Mutating a minibinder against a Galerucinae protein

The target is the 52 kDa repressor of the inhibitor of the protein kinase-like isoform X2 from Galerucinae, or possibly one domain of it.

Target sequence: MVFKCCVNGCNNYNKDAQMHIFPKDRALYDIWINKIDREDLKVKPMDRVRKSYRICTIHFGSKARYVGLRNKSTLKCDAIPSLFPNTVHRREG

Starting binder: HEIRLTVDKPKFLQILIIRFKKSGRVILIVDFYNYYGGEPDFTDRQTEEFNSVDELIRFLESQIRRLKRLGSKDEVQIEFRRLLERGLNALNQ

All structures here are computed, and every outcome is a prediction from the modelled interface rather than a measurement.

1. With methionine in place of Phe12 and glutamine in place of Thr43, both on binder strands, computed binding goes up sharply. Position 12 has no lasting target contact either way, and Gln43 only grazes target Ile21. Binder Val30 and Asp74 gain packing against target Leu69 and Lys76, respectively, so the benefit may be indirect. This mutant becomes the reference, the design that later mutants build on and are compared with.

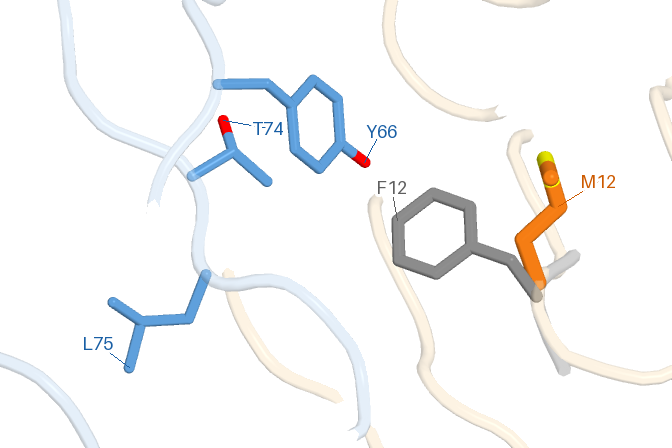
Methionine in place of Phe12 near target Tyr66, Thr74 and Leu75, with the old side chain gray, the new one orange and target residues blue. Throughout, dashed lines are the polar contacts of just the one model drawn; the text follows the consensus of the predictions, so the two can differ.

2. Valine in place of Leu28 plus tryptophan in place of Gln43 ranks far lower than the reference. No reliable binding arrangement emerges, so there are no new contacts to inspect. Binder Leu28 had rested against target Leu69, which valine may be too short to reach, but the bulky tryptophan could also be responsible.

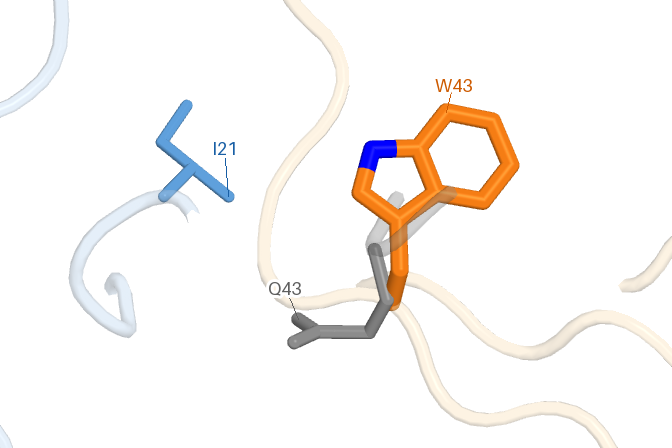
Tryptophan in place of Gln43, shown with target Ile21.

3. Asparagine in place of Gln46, with glutamate in place of Asp74, is predicted to be strongly deleterious. The binder's placement becomes uncertain. In the reference, Gln46 hydrogen-bonds to target Thr74 and the Leu69 backbone, while binder Asp74 forms a salt bridge with target Lys76. Both mutations keep the functional group but change its reach, suggesting that length matters at one or both sites.

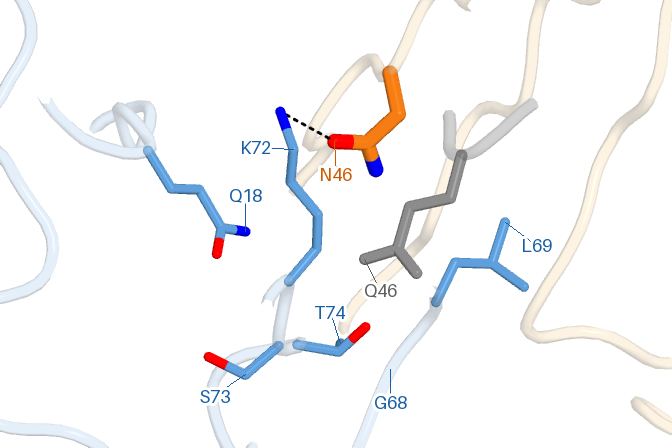
Asparagine in place of Gln46, with target Leu69, Lys72, Ser73 and Thr74.

4. Pairing valine in place of Leu28 with glutamate in place of Asp41 sends computed binding far down. Val28 hardly reaches target Leu69. Glu41 keeps the salt bridge to target Arg50 but loses the hydrogen bond to the backbone of target Lys24. Either loss could matter, as could the disappearance of the bond between binder Gln46 and target Thr74.

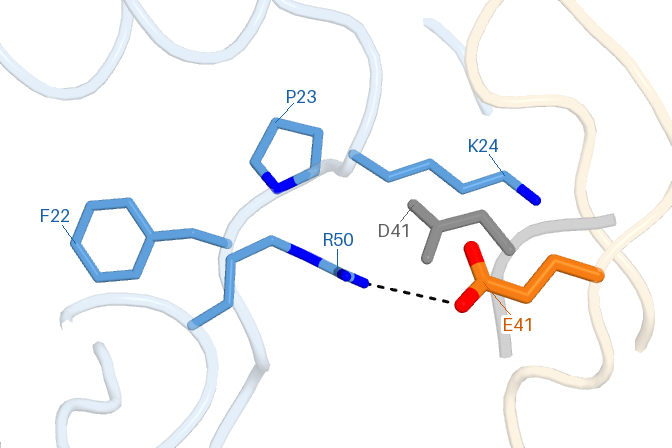
Glutamate in place of Asp41, beside target Pro23, Lys24 and Arg50.

5. Valine in place of Gln14 and methionine in place of Leu28 are together predicted to be neutral. Position 14 still just brushes target Tyr66, and Met28 takes over the packing against target Leu69. A long hydrophobic side chain apparently can stand in for leucine here. The reference is unchanged.

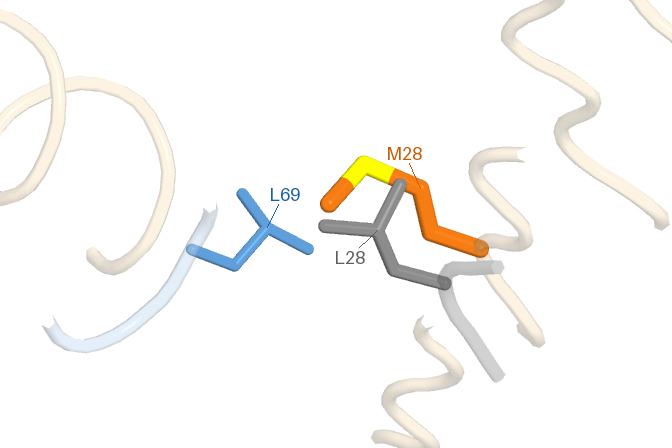
Methionine in place of Leu28, next to target Leu69.

6. The mutant with leucine in place of Phe32 and proline in place of Leu67 ranks much lower. It cannot be placed on the target with confidence. Phe32 had lain against target Tyr66 and Thr74, and binder Leu67 against target Val67. Proline may disrupt the binder's first helix, and losing the aromatic ring may add to the cost.

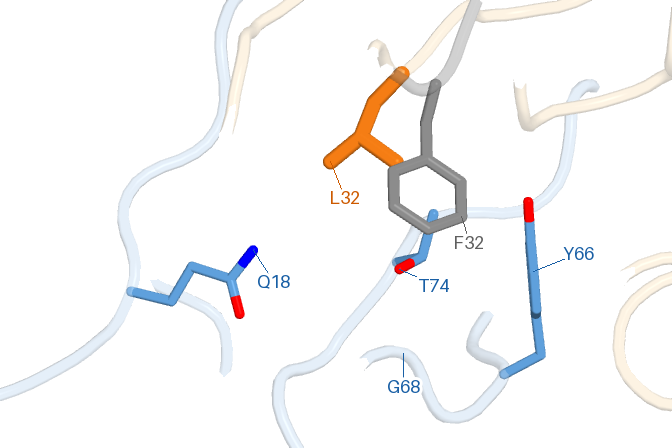
Leucine in place of Phe32, overlaid on the earlier design's pose, with target Tyr66 and Thr74.

7. For glutamate in place of Asp41 with arginine in place of Gln43, the predicted effect is negative. Arg43 gains a hydrogen bond to the backbone of target Ile21, but Glu41 again gives up the one to target Lys24. Binder Val30 and Phe32 also lose their packing against target Leu69 and Tyr66, respectively. The new contacts seem not to cover these losses.

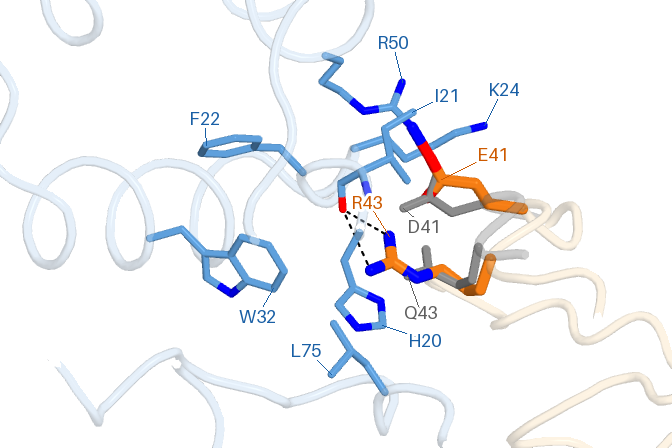
Glutamate in place of Asp41 and arginine in place of Gln43, with target Ile21, Lys24 and Arg50.

8. Lysine in place of Ile57 with histidine in place of Gln63, both in the first helix, is predicted to stabilize the complex. Gln63 had hydrogen-bonded to the backbone of target Arg70. His63 instead bonds to the backbone of target Gly68 and lies against target Leu69 and Arg70. Position 57 makes no persistent contact, so histidine is the likelier contributor, though it is not tested alone. Both mutations enter the reference.

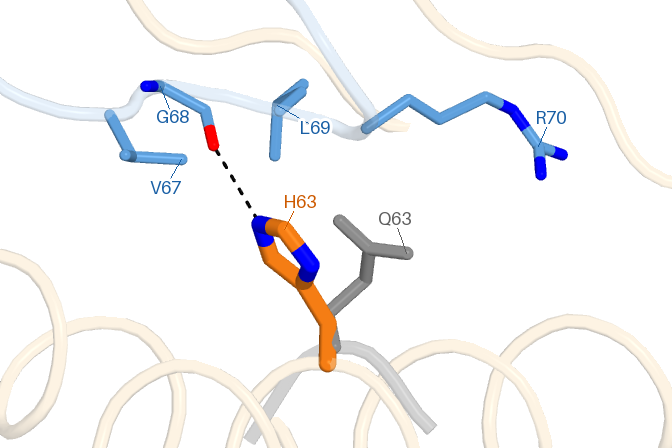
Histidine in place of Gln63, alongside target Val67 through Arg70.

9. Computed binding goes down steeply with leucine in place of Glu48 and lysine in place of Leu84. Leu48 still touches target Leu69 and Arg70 but cannot form glutamate's salt bridge to that arginine, a plausible cause. In the binder's second helix, Lys84 gives up only a marginal contact with target Leu69.

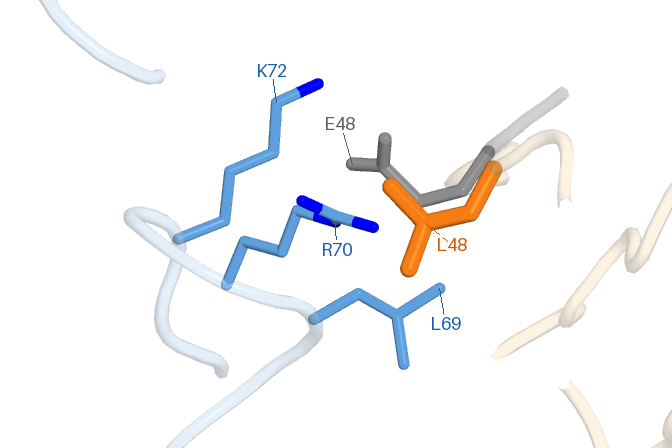
Leucine in place of Glu48, near target Leu69, Arg70 and Lys72.

10. Glutamate in place of Phe32 plus methionine in place of Tyr35 is predicted to destabilize the complex greatly. Glu32 still touches target Tyr66 and adds a hydrogen bond to it, but leaves target Thr74. Met35 loses a faint contact with target Cys77. A carboxylate is costly to remove from water and probably suits the phenyl ring's site poorly.

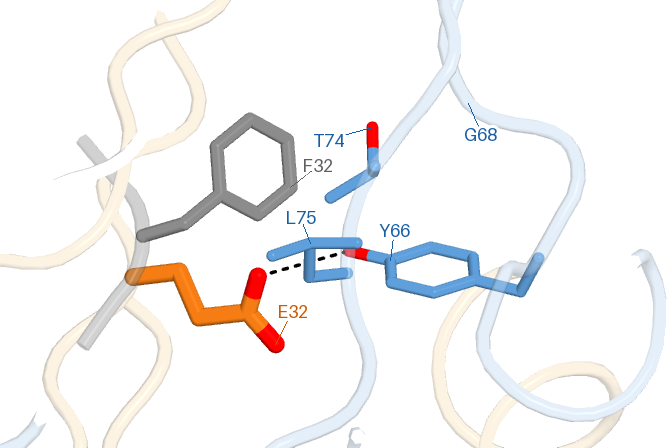
Glutamate in place of Phe32, with target Tyr66, Gly68 and Thr74.

11. With histidine in place of Tyr35 and leucine in place of Phe80, the mutant ranks far lower. His35 settles against target Cys77. In the second helix, however, Phe80 had covered target Val67, Gly68 and Leu69, whereas Leu80 reaches only the glycine. The smaller hydrophobic surface may explain the drop.

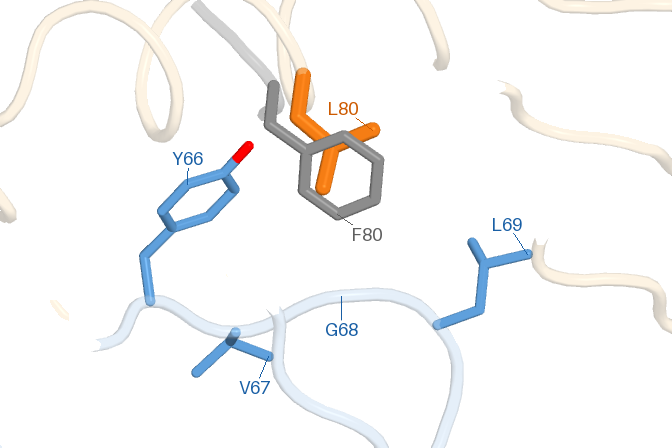
Leucine in place of Phe80, beside target Tyr66 through Leu69.

12. Lysine in place of His63 with phenylalanine in place of Val76 has a strongly negative predicted effect. Lys63 keeps the bond to target Gly68 but no longer lies against target Arg70, perhaps because like charges repel. Binder Phe76 stays on target Tyr66 while trading target Lys76 for Cys77. The two effects cannot be separated.

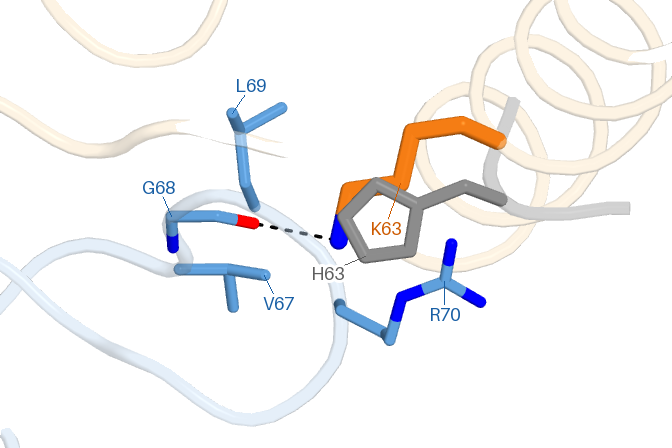
Lysine in place of His63, with target Gly68, Leu69 and Arg70.

13. Phenylalanine in place of Met12, a reversion, together with histidine in place of Tyr36 is predicted to be beneficial. In its loop, His36 keeps tyrosine's contacts with target Asp25, Leu28 and Cys77, drops target Pro23, and adds a hydrogen bond to the Cys77 backbone. That bond may be the reason, since position 12 still lacks a stable target contact, but neither mutation is isolated. This mutant is the new reference.

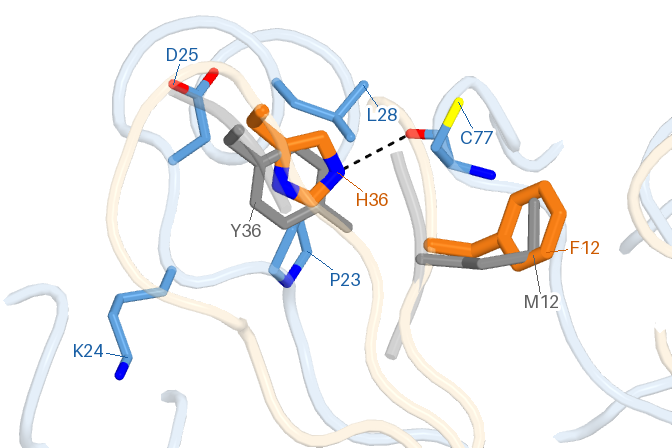
Histidine in place of Tyr36 and phenylalanine in place of Met12, with target Asp25, Leu28 and Cys77.

14. Putting tyrosine in place of both Phe32 and Glu48 makes computed binding go down sharply. Tyr32 retains target Thr74 but loses target Tyr66. Tyr48 gains a hydrogen bond to the backbone of target Leu69 and forfeits the salt bridge to target Arg70. As with mutant 9, this suggests that packing cannot replace the negative charge.

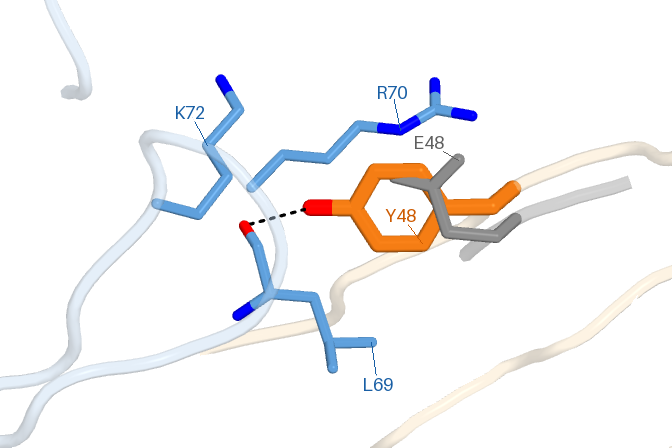
Tyrosine in place of Glu48, near target Leu69, Arg70 and Lys72.

15. A mutant carrying tryptophan in place of Phe42 and glycine in place of Asp74 ranks lower. Either ring at position 42 merely skims target Ile21. The likelier cause is binder Gly74, which has no side chain to maintain the packing and salt bridge with target Lys76.

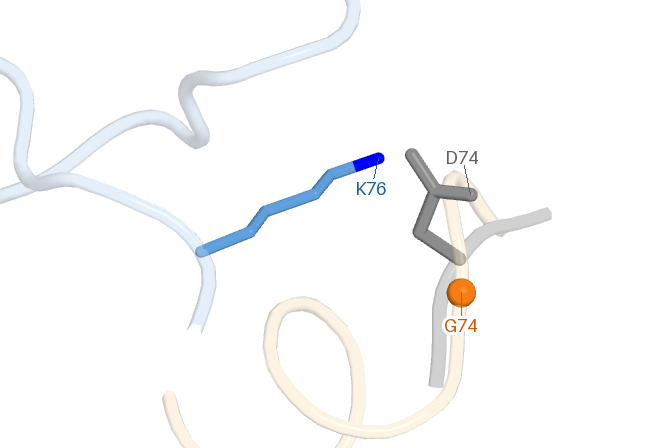
Glycine in place of Asp74, shown with target Lys76.

16. Tryptophan in place of Val76 with alanine in place of Phe80 is predicted to be highly deleterious. Ala80 loses target Gly68 and Leu69, while Trp76 spreads over target Tyr66, Gly68 and Thr74. The binder shifts on the target, and its Leu28 also leaves target Leu69. Extra bulk one helical turn away apparently does not replace Phe80.

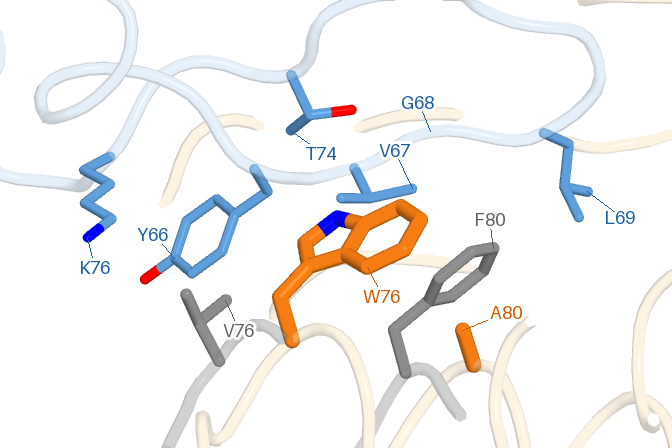
Tryptophan in place of Val76 and alanine in place of Phe80, with target Tyr66, Gly68, Leu69 and Thr74.

17. Valine in place of Phe50 plus isoleucine in place of Phe80 is predicted to destabilize the complex severely. The model yields no trustworthy arrangement. Phe50 had only a glancing contact with target Arg70, so removing Phe80 from target Gly68 and Leu69 is the stronger suspect, although an effect on the binder's fold is possible.

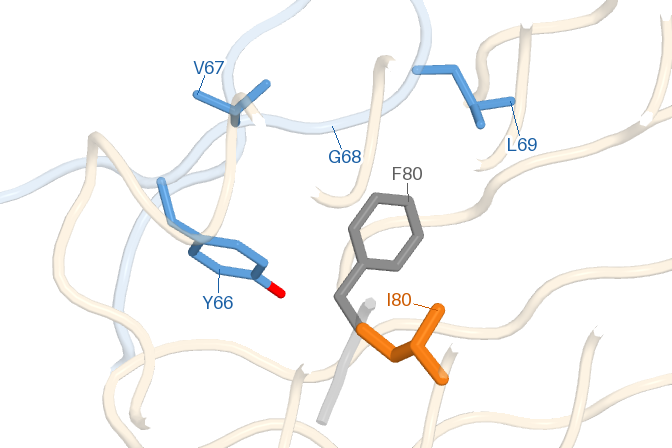
Isoleucine in place of Phe80, overlaid on the earlier design's pose, with target Tyr66 through Leu69.

The best design is mutant 13, which ranks far higher than the start and has a confidently predicted interface. It carries His36, Gln43, Lys57 and His63, with the original Phe12 restored.

Final binder: HEIRLTVDKPKFLQILIIRFKKSGRVILIVDFYNYHGGEPDFQDRQTEEFNSVDELKRFLESHIRRLKRLGSKDEVQIEFRRLLERGLNALNQ

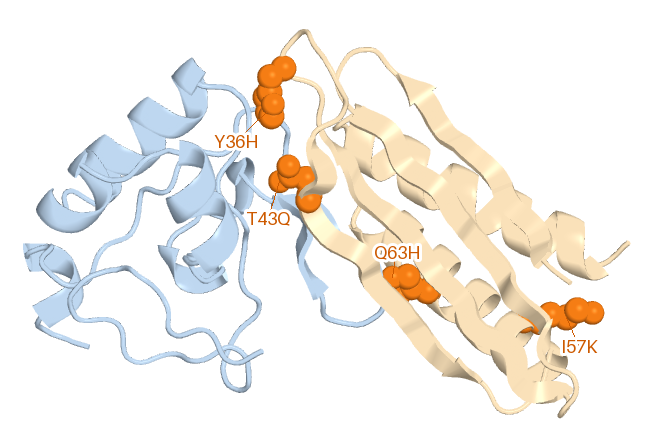
The final complex, with the target pale blue, the binder pale orange and side chains that differ from the start as orange spheres.

The predictions favor a binder that covers the target's Tyr66 to Arg70 stretch with hydrophobic side chains. On the binder, that means phenylalanine at 32 and 80 and leucine or methionine at 28, supported by Val30, Phe59, Leu67 and Val76. Around this patch, they favor binder Asp41, Glu48 and Asp74 opposite target Arg50, Arg70 and Lys76, respectively. Binder His36, Gln46 and His63 each combine packing with hydrogen bonding to the target backbone.

Since the mutations all come in pairs, advice on single positions is inferred. The predictions favor avoiding smaller side chains at binder positions 28 and 80, replacements for Phe32, large aromatics at 76, lysine at 63, proline in the first helix and loss of the acids at 48 and 74. They also favor keeping the lengths of Asp41, Gln46 and Asp74, because even mutants with conservative changes there rank lower.